Biochemist: The target is the sulfur relay protein TusB/DsrH from Marinomonas. Its site mixes glutamates, an arginine, a histidine and exposed backbone with a few hydrophobic side chains. How does a nanobody compensate all those polar groups for the water it displaces?

The target sequence is: MTLHQINQLSYSNDTESLWQQSLKQGDAVLLIEEAILRLTQVHSTHMTSLEEKHIRLYYLQRDAEAYGIEPSLGQALSDTEWVELTFSAPSHISW

The starting nanobody, our initial lead, is: QVQLVESGGGMVQPGGSLRLSCAASGFLIILYYMSWVRRAPGKGPEWVSDITAKKGYTYYADSVKGRFTISRDNAKNTLYLQMNSLKPEDTALYYCVKYVGFISYENSSWGQGTQVTVSS

In silico complex, binder last:
């Protein structure tokens, strides 16, 4: 099981395809930095579909606060919880 | 601070039903992924069911699909597990779990558990 850390709202088409195709049931996705904007209404349909497929969705609370958004899906993480998530992952990929 | 109190376990015959409850305090249950996990005698922890933060999507282990239903009442801050068509292999100590991270529940908050025994 893999933690996928995503830090951009949109990567190149090839990279977007690759990280999404790399997802397996039971994986987790962590949104940080600009990627927090994937949780706004305009972008959130794809993120909702990940949770529907039993891919766990996390985001950094500090980044949500910095962008002034209050996401309607996913679990907010403190900085301490971010560390715990990273150490608990059997493997992880920062994209 | 964080407390989880499971209840509703008991002894039932095969084919019977039970509803487990997990009262949470110290945090809002809607904000976290929550799980039911069970431990059979002499076995390690086995994941049973998840409910996602906020949206509340639900997932089940193959061994319980169609028989068990996870739910929550956010106003009561309580998680439930409805267990129908119980089998002897469902005999276990059942825990509700608040967690962050993968599979490893060592860094998670656990309740005391409630015993379910299915036998004739």
């Amino acid at each position: 099981m893999t933690l996928h850390q995503i830090n951009q709202l949109s990567y190149s088409n090839d990279t977007e395809s690759l990280w999404q195709q790399s997802l397996k049931q039971g994986d987790a996705v962590l949104l940080i930095e600009e990627a927090i904007l994937r949780l706004t209404q305009v972008h959130s349909t794809h993120m909702t579909s990940l949770e529907e497929k039993h891919i766990r969705l996390y985001y950094l609370q500090r980044d949500a606060e910095a962008y002034g958004i209050e996401p309607s899906l996913g679990q907010a993480l403190s900085d301490t919880e971010w560390v715990e998530l990273t150490f608990s992952a059997p493997s992880h990929i920062s994209w | 601070q964080v407390q989880l109190v499971e209840s509703g376990g008991g002894m039932v015959q095969p084919g019977g039903s039970l509803r487990l409850s997990c009262a949470a305090s110290g945090f809002l249950i809607i904000l976290y992924y929550m799980s039911w996990v069970r431990r059979a005698p002499g076995k390690g922890p086995e994941w049973v069911s998840d409910i996602t933060a906020k949206k509340g999507y639900t997932y089940y282990a193959d061994s319980v699909k169609g028989r068990f239903t996870i739910s929550r009442d956010n106003a009561k801050n309580t998680l439930y597990l409805q267990m129908n068509s119980l089998k002897p292999e469902d005999t276990a100590l059942y825990y509700c779990v608040k967690y962050v991270g993968f599979i490893s529940y060592e860094n998670s908050s656990w309740g005391q558990g409630t015993q379910v025994t299915v036998s004739s």

Structural biologist: It supplies hydrogen bonds and packing from all three binding loops, CDR1 to CDR3. The structures and binding effects here are all computed, not measured, and may be mistaken. Numbering runs sequentially along each chain, without an antibody scheme, and every edit is in the binder.

Biochemist: What happens with L28T in CDR1, K55R in CDR2, and G101L and I103Y in CDR3?

Structural biologist: Computed binding is about unchanged, so the starting design remains the current lead. R55 keeps the lysine's contact with target L73, adding a hydrogen bond to T48 and a salt bridge with E52. However, binder positions 101 and 102 lose backbone hydrogen bonds to target R56 and S88, so gains and losses may cancel. Positions 28 and 103 make no lasting contact either way.

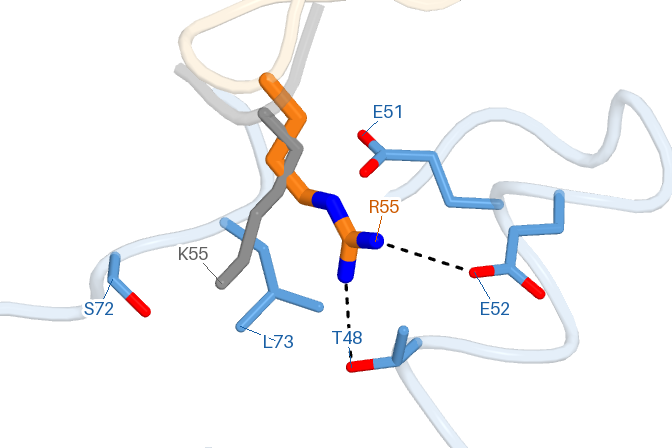
K55R is shown near target T48, E52 and L73, with the old side chain gray, the new one orange and target residues blue. Each close-up shows one of several predicted models, with close polar atoms joined by dashes; a bond that most other predictions lack is treated as absent in the text.

Biochemist: And K54Y alone, in CDR2?

Structural biologist: It is predicted to destabilize the complex greatly. K54 hydrogen-bonds to target Y59 and the backbone of P71 and G74, while lying along S72 and L73. The variant cannot be placed reliably, but a tyrosine probably cannot replace an ammonium group that donates several hydrogen bonds at once.

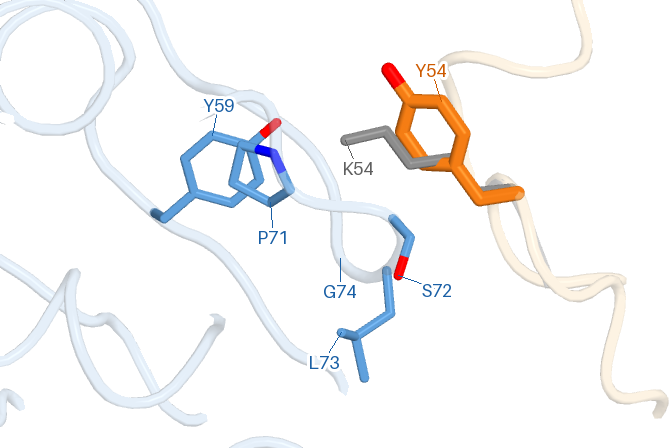
K54Y is overlaid on the earlier pose beside target Y59 and P71 to G74.

Biochemist: How about D50N, K54F and Y57N in CDR2, with G101K?

Structural biologist: That variant is a far poorer predicted binder. In the current lead, D50 hydrogen-bonds to target H54, and Y57 lies against target T48, E51 and E52, hydrogen-bonding to E52. These contacts are at risk along with the K54 network, but no dependable pose emerges to show which suffer.

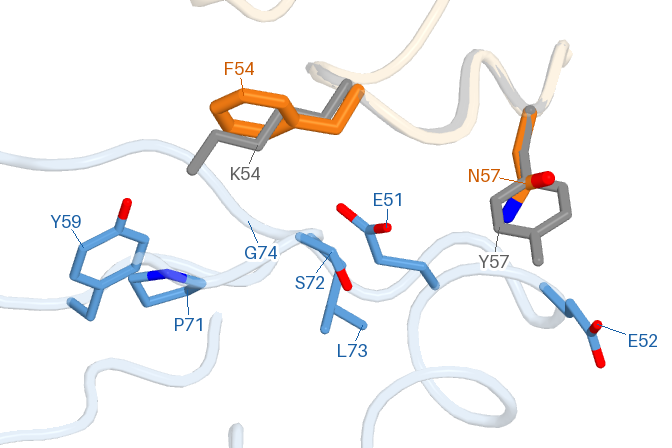
K54F and Y57N are overlaid on the earlier pose near target E51, E52, Y59 and G74.

Biochemist: What does A53Y in CDR2 do together with I103Y?

Structural biologist: Computed binding goes down sharply, and the pose becomes uncertain. The small A53 sits against target Q75, where a tyrosine may not fit. I103Y also appears in the neutral first trial, which points suspicion toward position 53 without isolating it.

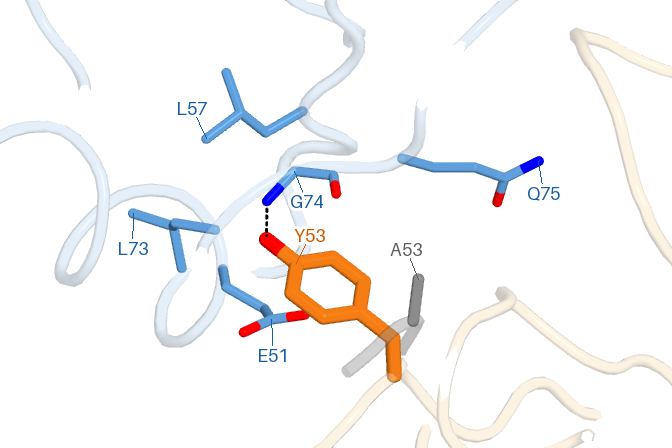
A53Y is shown among target E51, L57, G74 and Q75.

Biochemist: Take Y32F in CDR1 with D50F, Y57K and G101Q.

Structural biologist: The set is computed to be highly unfavorable. Binder Y32 normally rests on target Q75, and the G101 backbone bonds to target R56. The new contacts are unresolved, although phenylalanine cannot reproduce the hydrogen bond from D50 to target H54, and lysine lacks the flat face of Y57.

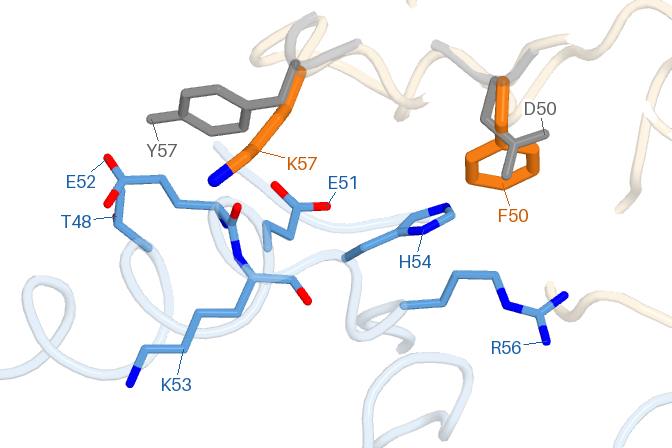
Y57K and D50F are overlaid on the earlier pose near target E51, E52, H54 and R56.

Biochemist: What if the edits are just D50Y and Y57N?

Structural biologist: The modelled interface deteriorates badly, leaving no trustworthy pose. Tyrosine may crowd target H54 where aspartate fits, while asparagine may be too short to cover the target helix at E51 and E52. Either could be responsible.

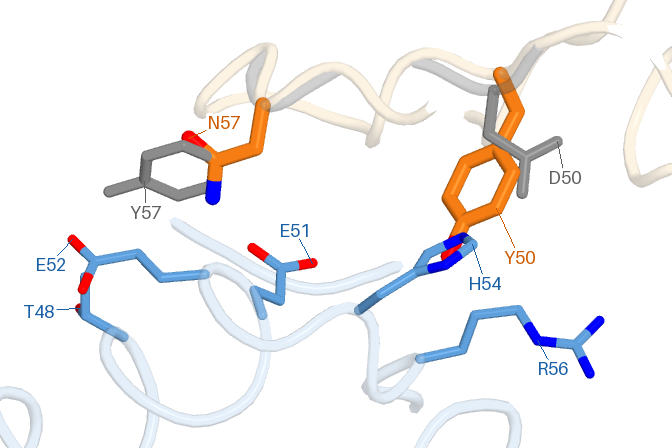
D50Y and Y57N are overlaid on the earlier pose beside target E51, E52 and H54.

Biochemist: How does Y33R in CDR1 fare with D50G?

Structural biologist: Computed binding falls steeply. Y33 hydrogen-bonds to target E51 and the L57 backbone, contacts R56, Y58 and Q75, and bonds to Q75 through its own backbone. The variant has no reliable placement. Arginine beside target R56 could be repelled, and glycine leaves no side chain for target H54.

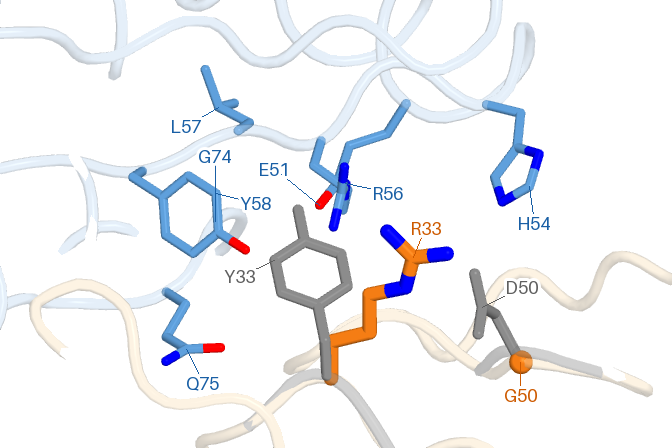
Y33R and D50G are overlaid on the earlier pose among target E51, H54, R56 and Q75.

Biochemist: And Y33Q paired with F102Y in CDR3?

Structural biologist: The pair is predicted to destabilize the complex severely. Glutamine removes the ring at position 33. F102 nestles among target residues including M1, L3, A28, R56 and P90, where an added hydroxyl might lack a partner. Without a credible pose, both explanations are inferences.

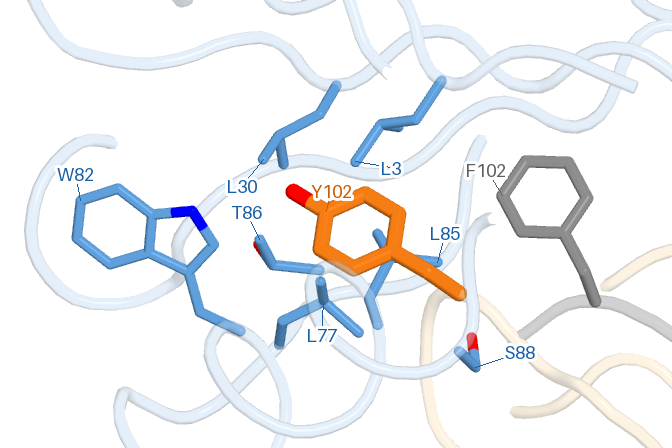
F102Y is overlaid on the earlier pose near target L3, L30, L85 and S88.

Biochemist: What about Y33F with T52D in CDR2?

Structural biologist: This is a much poorer predicted binder, with no settled geometry. Phenylalanine keeps the ring but lacks the hydroxyl that bonds to target E51 and L57. T52 also touches target E51, so aspartate would bring like charges together. The trial cannot separate these effects.

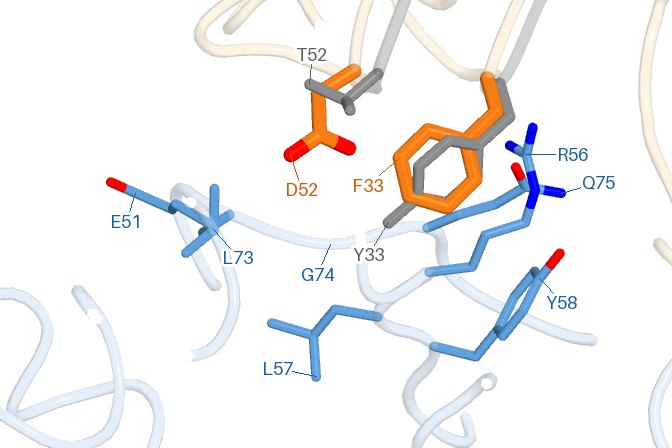
Y33F and T52D are shown with target E51, R56, L57 and Q75.

Biochemist: What does K54V do by itself?

Structural biologist: It is computed to be strongly unfavorable. Its contacts cannot be assigned, but valine has neither the reach nor the side-chain donor that lysine offers target Y59, P71 and G74.

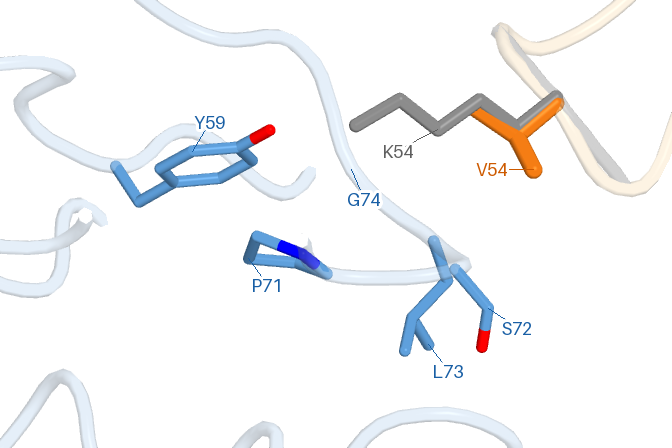
K54V is overlaid on the earlier pose beside target Y59 and P71 to G74.

Biochemist: And Y32N alone?

Structural biologist: Computed binding goes down a long way, and no convincing pose remains. Y32 has only target Q75 as a steady partner, so its ring may provide important cover there, or help shape CDR1 around Y33.

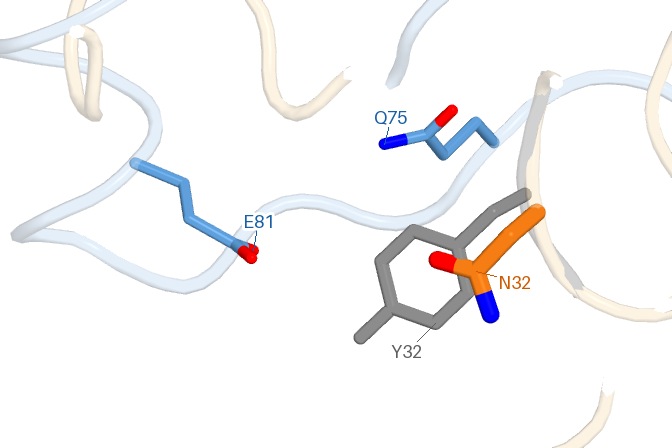
Y32N is overlaid on the earlier pose near target Q75 and E81.

Biochemist: Suppose Y32H comes with T52R.

Structural biologist: The modelled interface deteriorates markedly. H32 still rests on target Q75, while R52 trades the threonine's contact with target E51 for packing and a hydrogen bond at H54. Those contacts do not readily explain so large a loss. The starting design is still the current lead.

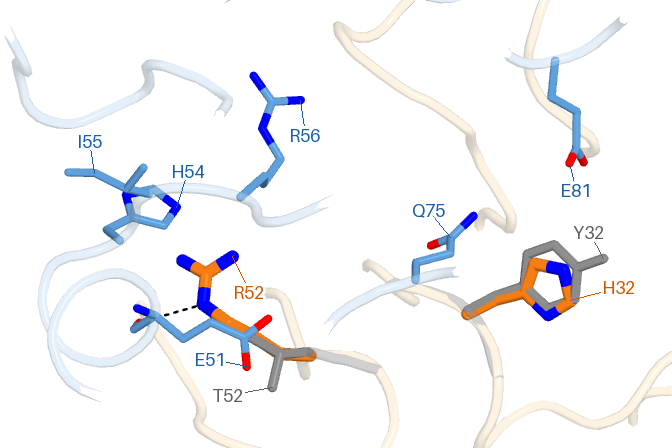
T52R and Y32H are shown with target E51, H54 and Q75.

Biochemist: What comes of K55R with the CDR3 edits Y99A, V100L and F102V?

Structural biologist: Computed binding goes up, and all four edits enter the current lead. R55 touches target L73 as lysine does, and position 99 still only grazes target R56 and Q75. L100 keeps target E81 but loses L85, V102 retains only M1 and R56 of the phenylalanine's partners, and binder T52 loses target E51. This thinner contact pattern does not explain the gain, and no single edit can take credit.

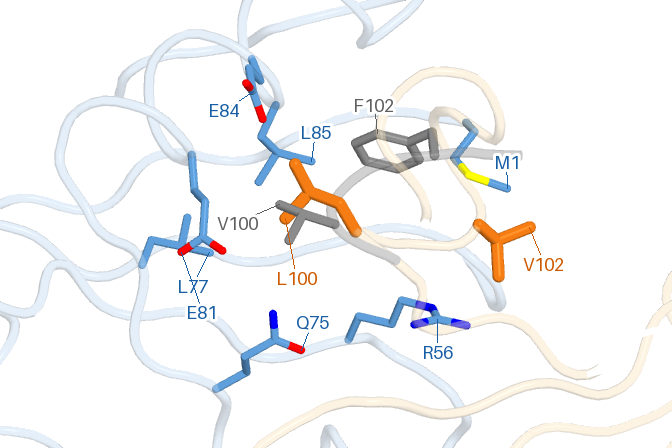
F102V and V100L are shown near target M1, R56, E81 and L85.

Biochemist: On that background, what does L31D in CDR1 do?

Structural biologist: It is predicted to stabilize the complex and is carried forward. Both leucine and aspartate merely brush target Q75, so the contacts offer no reason. Perhaps a polar group suits this peripheral position better.

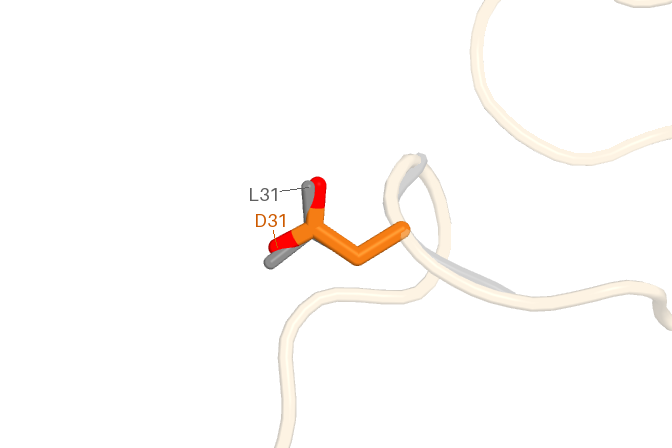
L31D is shown with no target residue close enough to draw.

Biochemist: How does K54V behave in this current lead?

Structural biologist: It again gives a far poorer predicted binder. Valine only skims target S72, L73 and G74, and the lysine's hydrogen bonds disappear. Binder Y59 also loses its bond to the target E52 backbone. A new contact between L100 and target E84 evidently does not compensate.

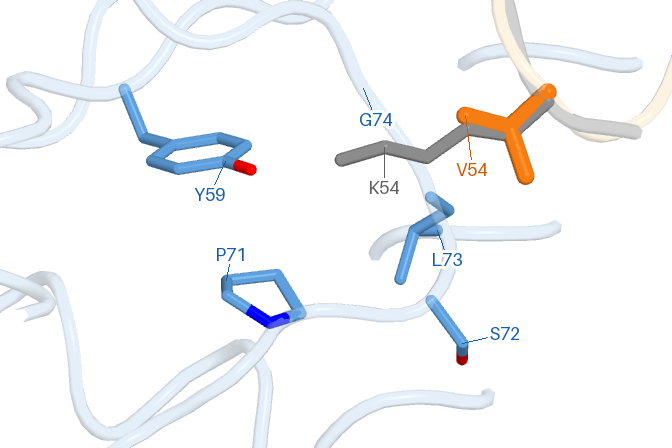
K54V is shown beside target Y59 and P71 to G74.

Biochemist: Consider Y33F, T52K, K54Y and G101Y together.

Structural biologist: The combination is computed to be very unfavorable, and its placement is unreliable. It removes both the Y33 hydroxyl and the K54 ammonium group, and lengthens the side chain beside target E51. Tyrosine may also disturb the binder backbone at G101, which in the current lead bonds to target R56 and Y58.

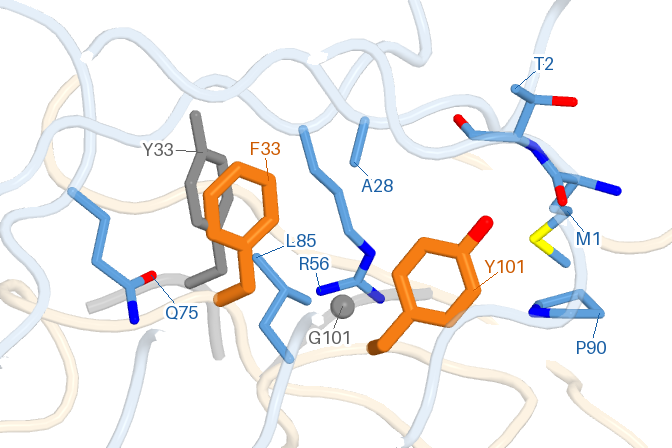
Y33F and G101Y are shown with target M1, R56, Q75 and L85.

Biochemist: What about K54T?

Structural biologist: Computed binding drops heavily, so the current lead keeps lysine. Threonine makes only glancing contact with target S72 and G74, and its hydroxyl probably cannot reach the lysine's partners. A hydrogen bond from binder S35 to target R56 is lost too.

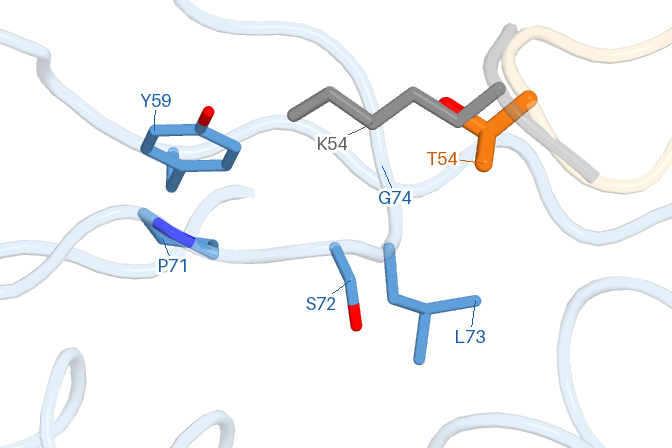
K54T is shown beside target Y59 and P71 to G74.

Biochemist: And T52S with A53P, both in CDR2?

Structural biologist: The modelled interface improves, and both edits are kept. S52 preserves the contact with target E51, while P53 touches G74 as well as the alanine's partner, Q75. Binder R55 gains hydrogen bonds to target T48 and S72, although binder K54 and Y59 lose theirs to the target backbone at P71 and E52, respectively. Proline may steady the loop in a useful shape, but its effect is not isolated.

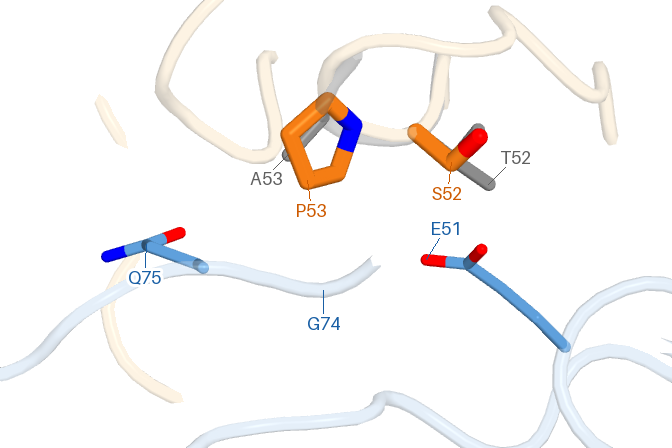
A53P and T52S are shown with target E51, G74 and Q75.

Biochemist: Which design comes out best overall?

Structural biologist: The one carrying L31D, T52S, A53P, K55R, Y99A, V100L and F102V. It is a far better predicted binder than the start, with a confidently modelled interface.

Its sequence is: QVQLVESGGGMVQPGGSLRLSCAASGFLIIDYYMSWVRRAPGKGPEWVSDISPKRGYTYYADSVKGRFTISRDNAKNTLYLQMNSLKPEDTALYYCVKALGVISYENSSWGQGTQVTVSS

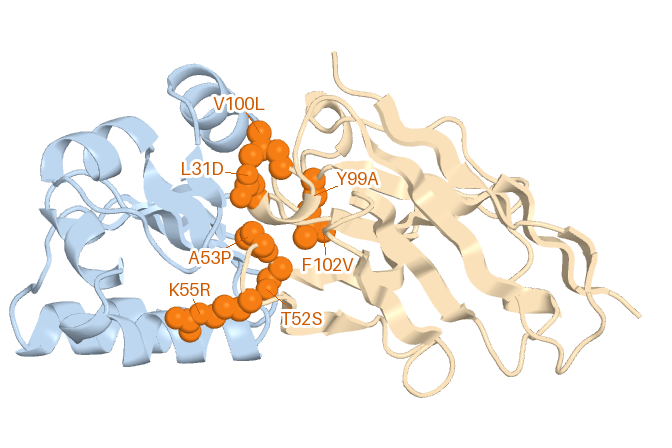
The whole final complex is shown with the target pale blue, the binder pale orange and side chains that differ from the start as orange spheres.

Biochemist: So what does this target want from a binder?

Structural biologist: The predictions most clearly favor lysine at binder position 54, a long donor that reaches target Y59 and the G74 backbone. They also favor tyrosine at 32, against target Q75. Single edits support both choices.

The binder's Y33 offers a ring and hydroxyl to target E51 and the R56 to Y58 strand, Y57 covers target E51 and E52, and D50 bonds to target H54 and finally forms a salt bridge with R56. Glycine at 101 presents its backbone to the same strand. The predictions favor keeping these, though they change only in combinations. Binder W47 and Y59 lie against target H54 and are untested.

There is more freedom elsewhere. Computed binding benefits from aspartate at 31, from serine and proline together at 52 and 53, and from arginine at 55 combined with aliphatic residues at 99, 100 and 102. The predictions argue against short or aromatic replacements for K54 and asparagine at 32, and more tentatively against bulky residues at 50 or 53, charge at 52, and losing the tyrosines at 33 and 57.